Interviewer: An arginine sits in a loop at this site, a few residues from a phenylalanine on a strand. The target is a Mu-like prophage FluMu N-terminal domain-containing protein from Comamonas, possibly one domain of it, and the binder is an antibody Fv.

The target sequence is: MAQPRNNTKASAFRKPKEAEGKALRVVAKRDGFRRAGREWHGATVVPTSELDDQQYLQLTTDPMLDAILVDLPAESASDSKTE

The starting design is: VH: QVQLQESGPGLVKPSETLSLTCTVSGGPIISDDYSWGWIRQPPGKGLEWIGSIYYIGVTVYNPSLKSRVTISVDTSKNQFSLKMNSMTAADTAVYYCARDDHGRIDDDGVFTGGSFAYWGQGTLVTVSS VL: QSALTQPPSVSGAPGQRVAISCTGSSANTDNGVFIHWYQQLPRTAPKLLIYGGSKRPSGVPDRFSGSQSGTSASLVITGLQPEDEADYFCQSYDVSNKLYVFGTGTKVTVL

Predicted structure:
Amino acid sequence: MAQPRNNTKASAFRKPKEAEGKALRVVAKRDGFRRAGREWHGATVVPTSELDDQQYLQLTTDPMLDAILVDLPAESASDSKTE
Amino acid sequence: QVQLQESGPGLVKPSETLSLTCTVSGGPIISDDYSWGWIRQPPGKGLEWIGSIYYIGVTVYNPSLKSRVTISVDTSKNQFSLKMNSMTAADTAVYYCARDDHGRIDDDGVFTGGSFAYWGQGTLVTVSS
Amino acid sequence: QSALTQPPSVSGAPGQRVAISCTGSSANTDNGVFIHWYQQLPRTAPKLLIYGGSKRPSGVPDRFSGSQSGTSASLVITGLQPEDEADYFCQSYDVSNKLYVFGTGTKVTVL
Repeated sequence: MAQPRNNTKASAFRKPKEAEGKALRVVAKRDGFRRAGREWHGATVVPTSELDDQQYLQLTTDPMLDAILVDLPAESASDSKTE
Repeated sequence: QVQLQESGPGLVKPSETLSLTCTVSGGPIISDDYSWGWIRQPPGKGLEWIGSIYYIGVTVYNPSLKSRVTISVDTSKNQFSLKMNSMTAADTAVYYCARDDHGRIDDDGVFTGGSFAYWGQGTLVTVSS
Repeated sequence: QSALTQPPSVSGAPGQRVAISCTGSSANTDNGVFIHWYQQLPRTAPKLLIYGGSKRPSGVPDRFSGSQSGTSASLVITGLQPEDEADYFCQSYDVSNKLYVFGTGTKVTVL
């Protein structure tokens, strides 16, 4: 049997079940702070389905970010809820 | 190569404030990838994290020490500092500064946050009258 | 009170295997707790030996290996060398609480 890969050991963190079907509202303490493959500007809402476990980990645990789990806008809204 | 060096007094009187500075050389303190920490070790005993700071002034403190600790950064001098009020004999320790490889995922997909890969040599602080 | 408990000491002859346990307190969740290990040679600063439960930084020999299960971890040294005589500390990082906790430390003696 092939040995477990680092990704298997990285399963020490998985997105929590309460995040399914939700989004993260992310605000960085410095405009343009880079994490999880992007720069963060203003308040940004990202569906959790678009984040893998590592990205979710980075966004929710970094002291430079405020990341709050919020309800996903209606699926048909395409992230345009409350504009 | 990044190097860290602690400086400050080796002797502090009881009830007074400890003030230490860590000078970072071989690389900038300004970084989105690292935070800068203070850790102490009483002689013959284990290690205790005191707190950490990002270069813009964001801090995280050990809850058991938070009420008497302040960590600050001076990016123009490439330095960060520790102040600890109300020192007692129990605070006698070697004080280290260290760099936290914070928030990154390495090339093998491993989260590196909370690990201290670079340490200063340490400075002994004795609290005595 | 989140101490990480380690045995106070372990010993072995050159070439042997030693293992050091790191036992965390029971938590409601073990999601997002990462264990790192440090070697501290006499009169020196700690050196990062293992991060993320099992990853060796560049320059650490492969005779050092780590494993993690939940909030508990183990460091194994195979092919024990005289220069491995040192203190070893585990350290947890709890991402949710932004807490760094060091273990109680283990002295490794090479006989």

What meets that arginine?

Designer: Target Arg30 forms a salt bridge with H:Asp32 and a hydrogen bond with H:Tyr55. H: and L: mark the heavy and light chains, each numbered sequentially, and unprefixed residues are the target's. All structures and outcomes here are computed predictions, untested by experiment.

Interviewer: What does the first replacement, L:Asp30Arg, do?

Designer: Predicted binding is essentially unchanged, so the starting sequence remains the working design. Neither side chain makes steady target contact from this spot in CDR-L1, which probably explains why reversing the charge matters so little.

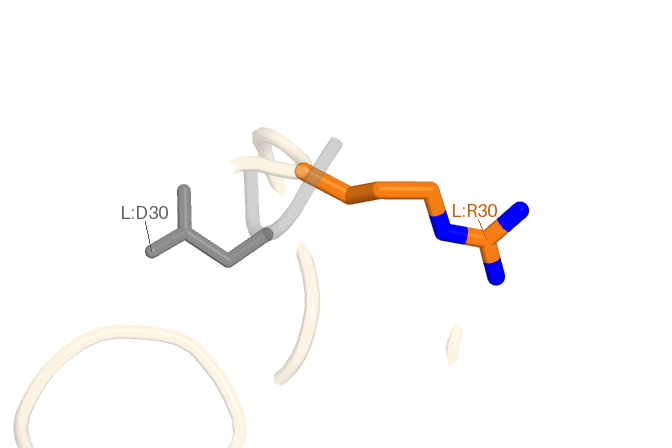
L:Asp30Arg has no target residue near enough to draw; close-ups show old side chains in gray, new ones in orange and target residues in blue. These views use one predicted model apiece and draw its polar contacts as dashes; the description keeps to bonds found in a majority of the models.

Interviewer: And H:Asp32Ser, in CDR-H1?

Designer: It is predicted to be severely damaging and is dropped. Besides pairing with Arg30, the aspartate rests against Phe33 and makes a backbone hydrogen bond to Arg35. With serine, the complex cannot be placed reliably. A short, neutral side chain cannot form the salt bridge, which may anchor the binder.

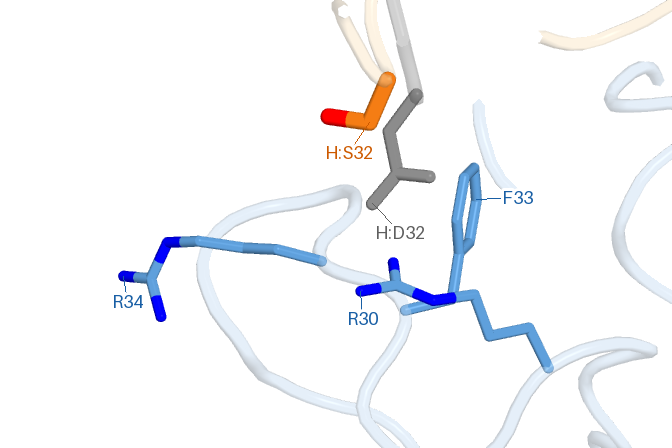
H:Asp32Ser is shown with Arg30, Phe33 and Arg34.

Interviewer: What about H:Phe111Trp, in CDR-H3?

Designer: Predicted affinity increases, and this becomes the working design. Phenylalanine lies against Leu57, while tryptophan covers Gln58 as well. The broader ring plausibly buries more of this helix, although contacts elsewhere disappear, including the salt bridge from H:Asp33 to Arg35.

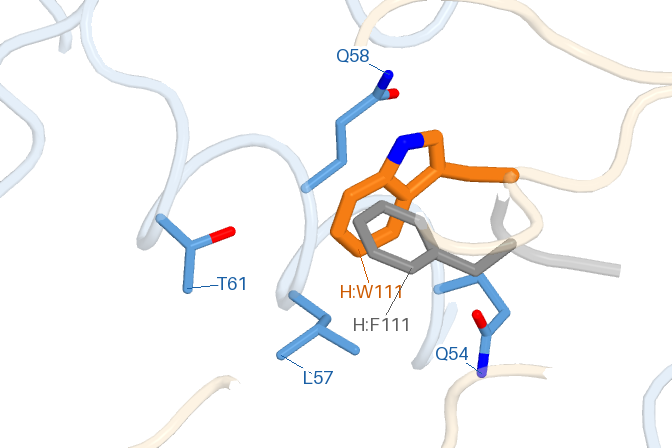
H:Phe111Trp is shown with Gln54, Leu57, Gln58 and Thr61.

Interviewer: How does H:Trp111Leu compare?

Designer: Predicted binding is weaker, so tryptophan stays. Leucine still touches Leu57 and Gln58, but probably offers less surface than a flat ring. Elsewhere, L:Asn31 meets Phe13, and H:Tyr54 loses a hydrogen bond to Arg35.

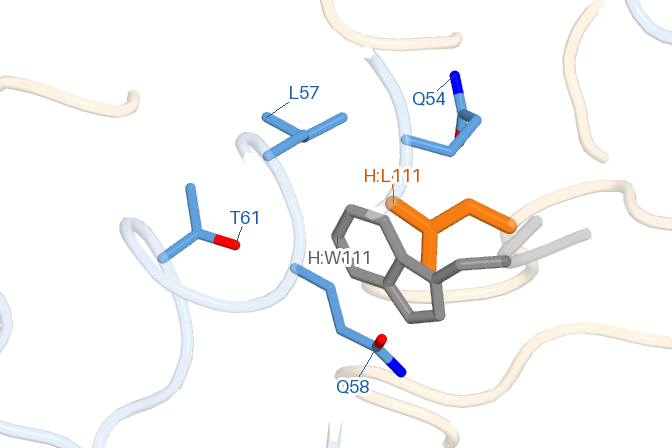
H:Trp111Leu appears beside Gln54, Leu57, Gln58 and Thr61.

Interviewer: And a polar residue there, H:Trp111Gln?

Designer: The calculation disfavors it, and it is set aside. Glutamine keeps the Leu57 and Gln58 contacts and adds a backbone hydrogen bond to Gln54, but H:Tyr55 loses its bond to Arg30 and L:Val95 leaves Leu57. A flexible amide may be a poor cover for that leucine.

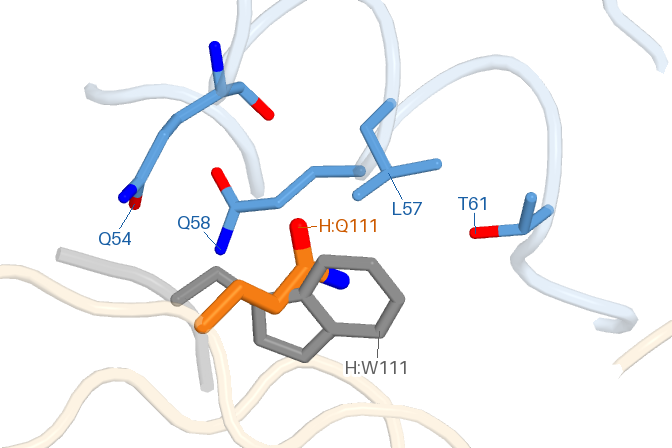
H:Trp111Gln is drawn with Gln54, Leu57, Gln58 and Thr61.

Interviewer: What happens with H:Val58Asp, in CDR-H2?

Designer: The predicted effect is negative, so valine stays. It nestles against Lys29, Pro63 and Met64. Aspartate forms a salt bridge with Lys29 but gives up the other two, and H:Val60 also loses Pro63. The charge pair apparently fails to repay the lost nonpolar packing.

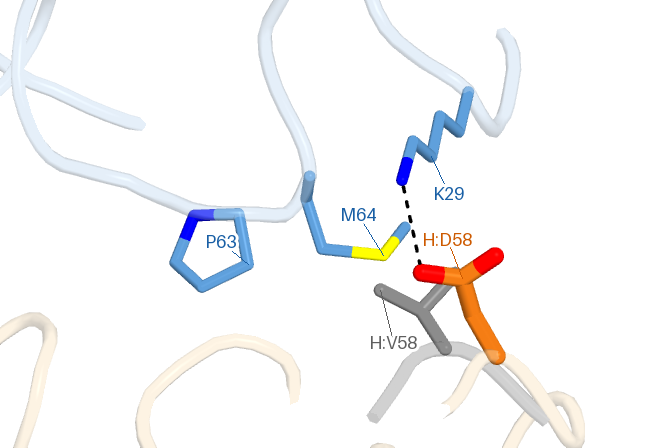
H:Val58Asp is shown with Lys29, Pro63 and Met64.

Interviewer: Next is H:Ile105Val, in CDR-H3.

Designer: This is predicted to be advantageous and joins H:Phe111Trp in the working design. Isoleucine only grazes Gln58, valine has no steady contact, and H:Tyr54 loses its hydrogen bond to Arg35. The contacts do not explain the gain.

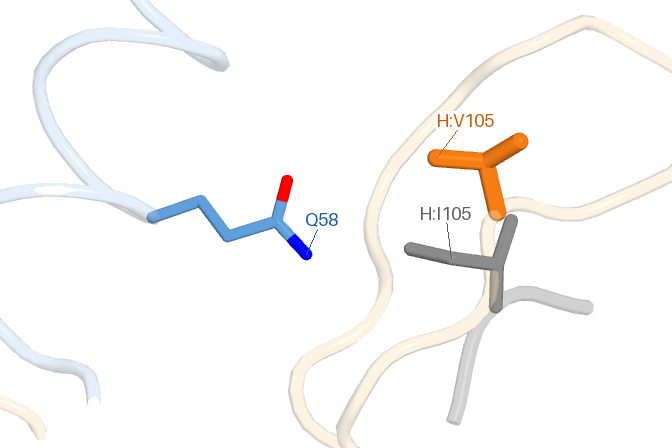
H:Ile105Val appears beside Gln58.

Interviewer: What about H:Asp32Glu/H:Tyr55Phe/L:Phe34Ile/L:Arg56Ser together?

Designer: Predicted affinity decreases, and none is kept. Glutamate preserves the aspartate's contacts. H:Phe55, lacking a hydroxyl, trades the hydrogen bond to Arg30 for packing against Arg30, Phe33 and Met64. L:Ile34 touches Leu57 where phenylalanine touched Ala10, and light position 56 stays out of contact. The binder shifts and H:Ile56 loses Lys29, but no single replacement can be blamed.

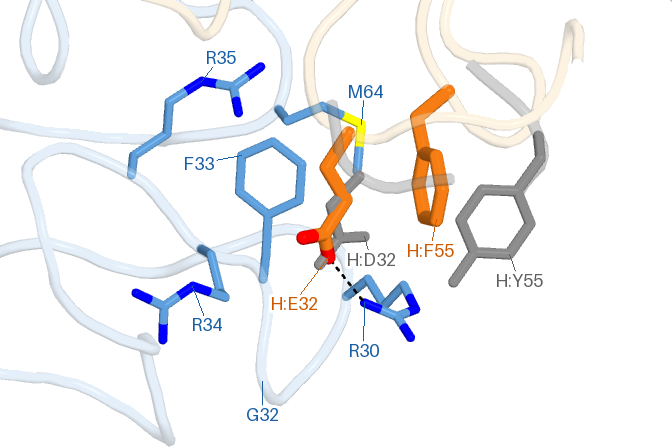
H:Asp32Glu/H:Tyr55Phe is shown with target residues including Arg30, Phe33, Arg35 and Met64.

Interviewer: And H:Ile56Leu alone?

Designer: It is disfavored by the calculation, so isoleucine stays. In CDR-H2, isoleucine touches Lys29, Arg30 and Met64, whereas leucine retains only Arg30. Moving the side chain's branch seems to spoil the fit in this pose.

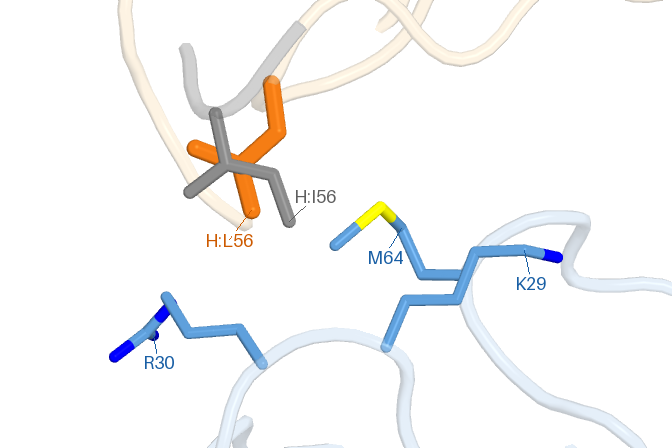
H:Ile56Leu is drawn with Lys29, Arg30 and Met64.

Interviewer: How does H:Ile56Asn/H:Gly103Arg/H:Trp111Phe/L:Phe34Tyr fare?

Designer: Predicted binding is much weaker, and the set is discarded. The original residues reach the Lys29 loop, Met64, the Leu57 helix and Ala10, and H:Gly103 makes a backbone hydrogen bond to Gln58. The variant has no dependable pose, so the loss cannot be traced to any one contact.

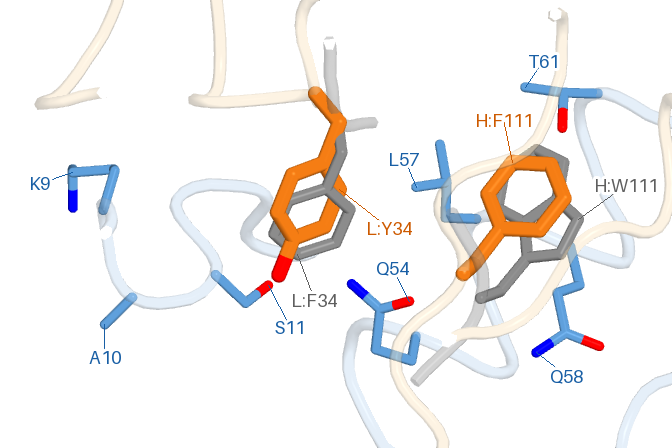
H:Trp111Phe/L:Phe34Tyr is shown with target residues including Ala10, Leu57 and Gln58.

Interviewer: What does H:Tyr54Asn do in CDR-H2?

Designer: Predicted affinity falls, and tyrosine is retained. Its ring lies against Pro63 and Met64, which the smaller asparagine only brushes. The binder moves, H:Val58 loses Met64 and H:Val60 loses Pro63. H:His102 reaches Pro63 and H:Asp33 pairs with Arg35, but that apparently does not compensate.

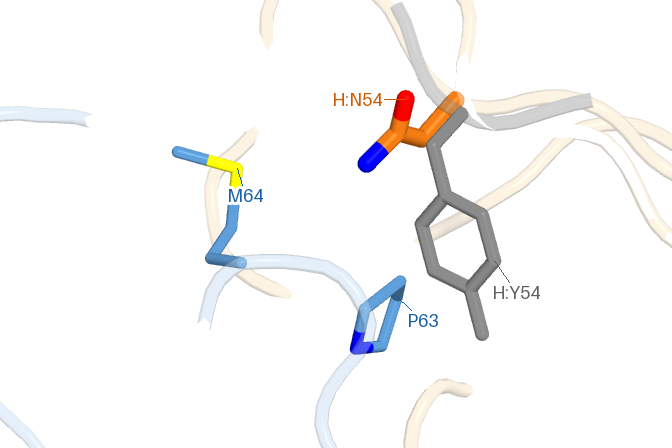
H:Tyr54Asn is shown with Pro63 and Met64, with the old binder laid onto the new pose.

Interviewer: And H:Asp32Trp?

Designer: The predicted effect is strongly negative, so aspartate stays. As with serine, no reliable pose emerges. A small and a large neutral residue both fare badly, which suggests that the negative charge facing Arg30 is what matters.

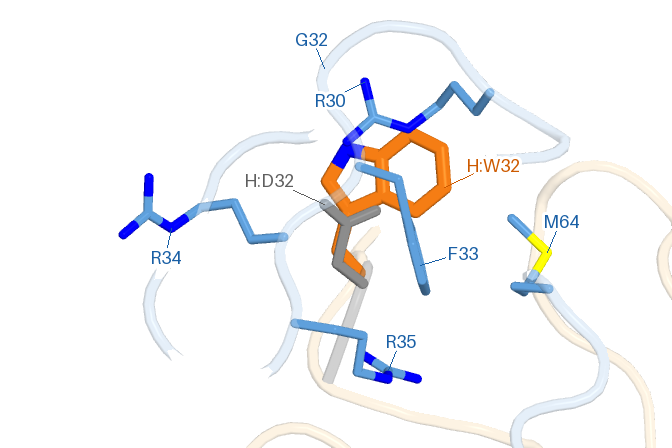
H:Asp32Trp, laid onto the earlier design's pose, appears with target residues including Arg30, Phe33 and Arg35.

Interviewer: What about L:Asn97Ser, in CDR-L3?

Designer: It is predicted to be tolerated, without enough benefit to be kept. Neither residue steadily touches the target. Contacts appear elsewhere, including H:Trp111 with Thr61, but make no clear difference.

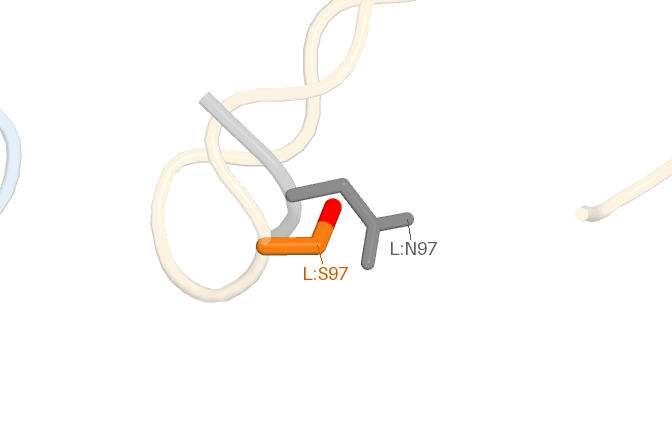
L:Asn97Ser is shown with no target residue in range.

Interviewer: And H:Gly103Glu/H:Trp111Gln/L:Asn31Glu/L:Gly32Ser?

Designer: Predicted affinity decreases sharply, leaving the working design as it is. H:Glu103 forms a salt bridge with Arg35 in place of glycine's bond to Gln58. L:Glu31 skims Phe13, and L:Ser32 bonds to the backbone of Ala12 and Phe13, where glycine bonded to Ser11. H:Gln111 hydrogen-bonds to Gln58, but both it and L:Val95 lose Leu57. Uncovering that leucine may contribute, though the effects cannot be separated.

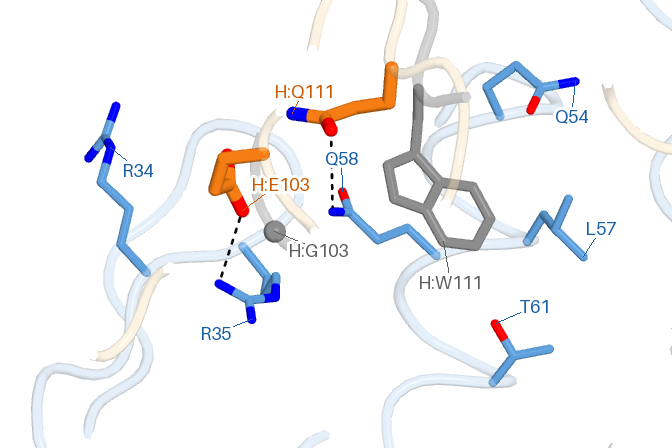
H:Trp111Gln/H:Gly103Glu is drawn with target residues including Arg35, Leu57 and Gln58.

Interviewer: What comes of L:Arg56Gln, in CDR-L2?

Designer: The predicted effect is neutral, and arginine stays. Neither side chain holds a target contact, so the charge seems dispensable.

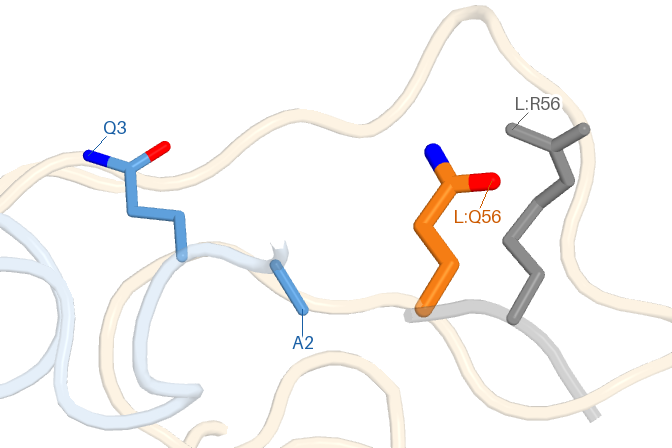
L:Arg56Gln appears with Ala2 and Gln3.

Interviewer: How about H:Tyr54Asn/H:Ile56Leu/H:Gly114Ile/L:Phe34Ile?

Designer: Predicted binding is stronger, and all four enter the working design. The binder shifts. H:Ile114 in CDR-H3 reaches Thr61, where glycine had no steady contact, and L:Ile34 leaves Ala10 for Ala12, Phe13 and Leu57. H:Leu56 keeps only Met64, which H:Asn54 just brushes. H:His102 gains Thr61, and H:Gly109 and H:Trp111 engage Gln54, while H:Val60 loses Pro63 and L:Val95 loses Leu57.

H:Tyr54Asn and H:Ile56Leu are each disfavored alone, so either their effects depend on context or the other replacements outweigh them. Fuller packing around Leu57 and Thr61 is a plausible cause, but no replacement earns the credit individually.

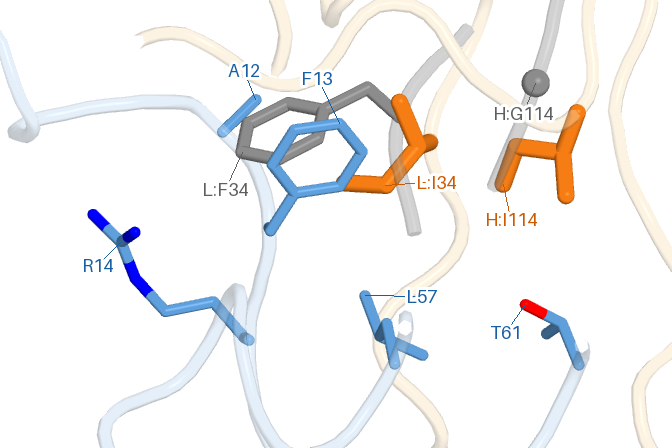
L:Phe34Ile/H:Gly114Ile is shown with Ala12, Phe13, Arg14, Leu57 and Thr61, with the old binder laid onto the new pose.

Interviewer: And L:Leu99Arg, in CDR-L3?

Designer: Predicted affinity holds about level, so it is not adopted. Neither residue makes steady target contact, and a new touch between L:Gln68 and Ala12 brings no clear gain.

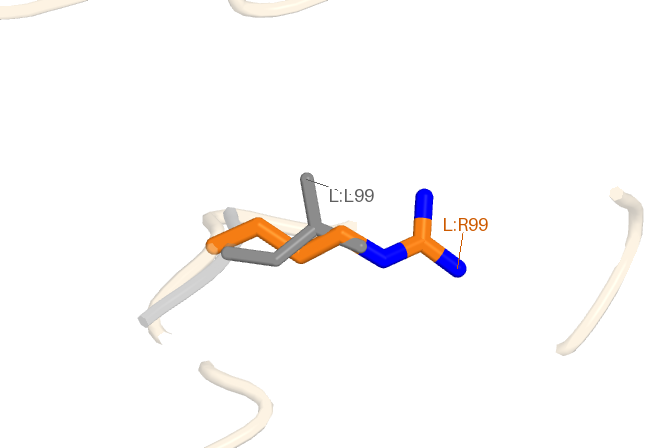
L:Leu99Arg has no target residue close enough to show.

Interviewer: What does H:Trp111Phe do in this setting?

Designer: It is predicted to be tolerated, with no clear change, and tryptophan stays. Phenylalanine keeps Leu57, Gln58 and the backbone hydrogen bond to Gln54, but loses the packing against Phe13 and Gln54. New contacts from H:His102 to Asp62 and from CDR-L2 to Ala10 may compensate. Tryptophan's earlier advantage thus seems to depend on its surroundings.

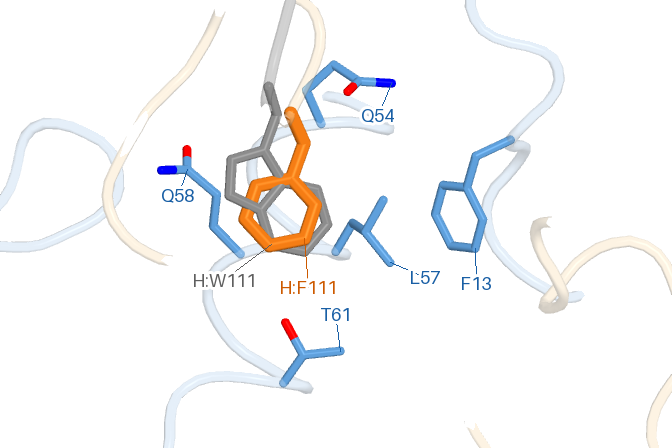
H:Trp111Phe is drawn with Phe13, Gln54, Leu57, Gln58 and Thr61.

Interviewer: Which design is best overall?

Designer: The one carrying H:Tyr54Asn/H:Ile56Leu/H:Ile105Val/H:Phe111Trp/H:Gly114Ile/L:Phe34Ile. Its predicted binding is far stronger than the start's, with moderate confidence in the modelled interface.

Its sequence is: VH: QVQLQESGPGLVKPSETLSLTCTVSGGPIISDDYSWGWIRQPPGKGLEWIGSINYLGVTVYNPSLKSRVTISVDTSKNQFSLKMNSMTAADTAVYYCARDDHGRVDDDGVWTGISFAYWGQGTLVTVSS VL: QSALTQPPSVSGAPGQRVAISCTGSSANTDNGVIIHWYQQLPRTAPKLLIYGGSKRPSGVPDRFSGSQSGTSASLVITGLQPEDEADYFCQSYDVSNKLYVFGTGTKVTVL

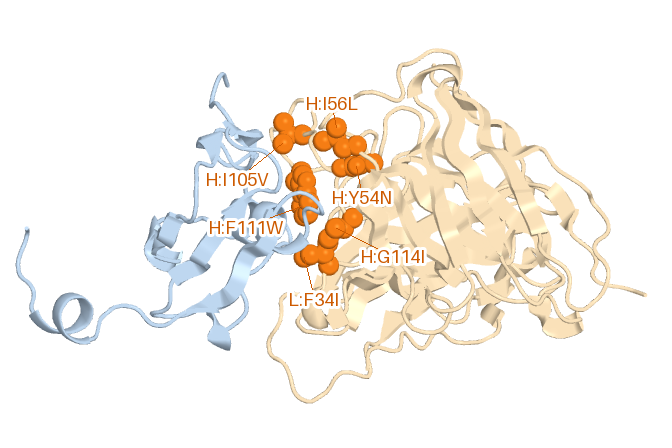
The whole final complex shows the target in pale blue, the binder in pale orange and side chains that differ from the start as orange spheres.

Interviewer: So what does this target want from a binder?

Designer: The predictions favor an acidic residue at heavy position 32, preferably aspartate, facing Arg30, with H:Tyr55 hydrogen-bonding alongside. They favor an aromatic ring at heavy position 111 over Leu57 and Gln58, and nonpolar residues at heavy positions 56 and 58 toward Met64, Pro63 and Lys29. In the best design, H:Ile114, H:His102 and L:Tyr93 surround Thr61 and L:Ile34 links Phe13 with Leu57, though their separate contributions are unknown.

The predictions argue against neutralizing H:Asp32, putting leucine or glutamine at heavy position 111, or trading the packing of H:Val58 for a salt bridge. Changing the charge of light-chain residues that do not touch the target offers little predicted benefit.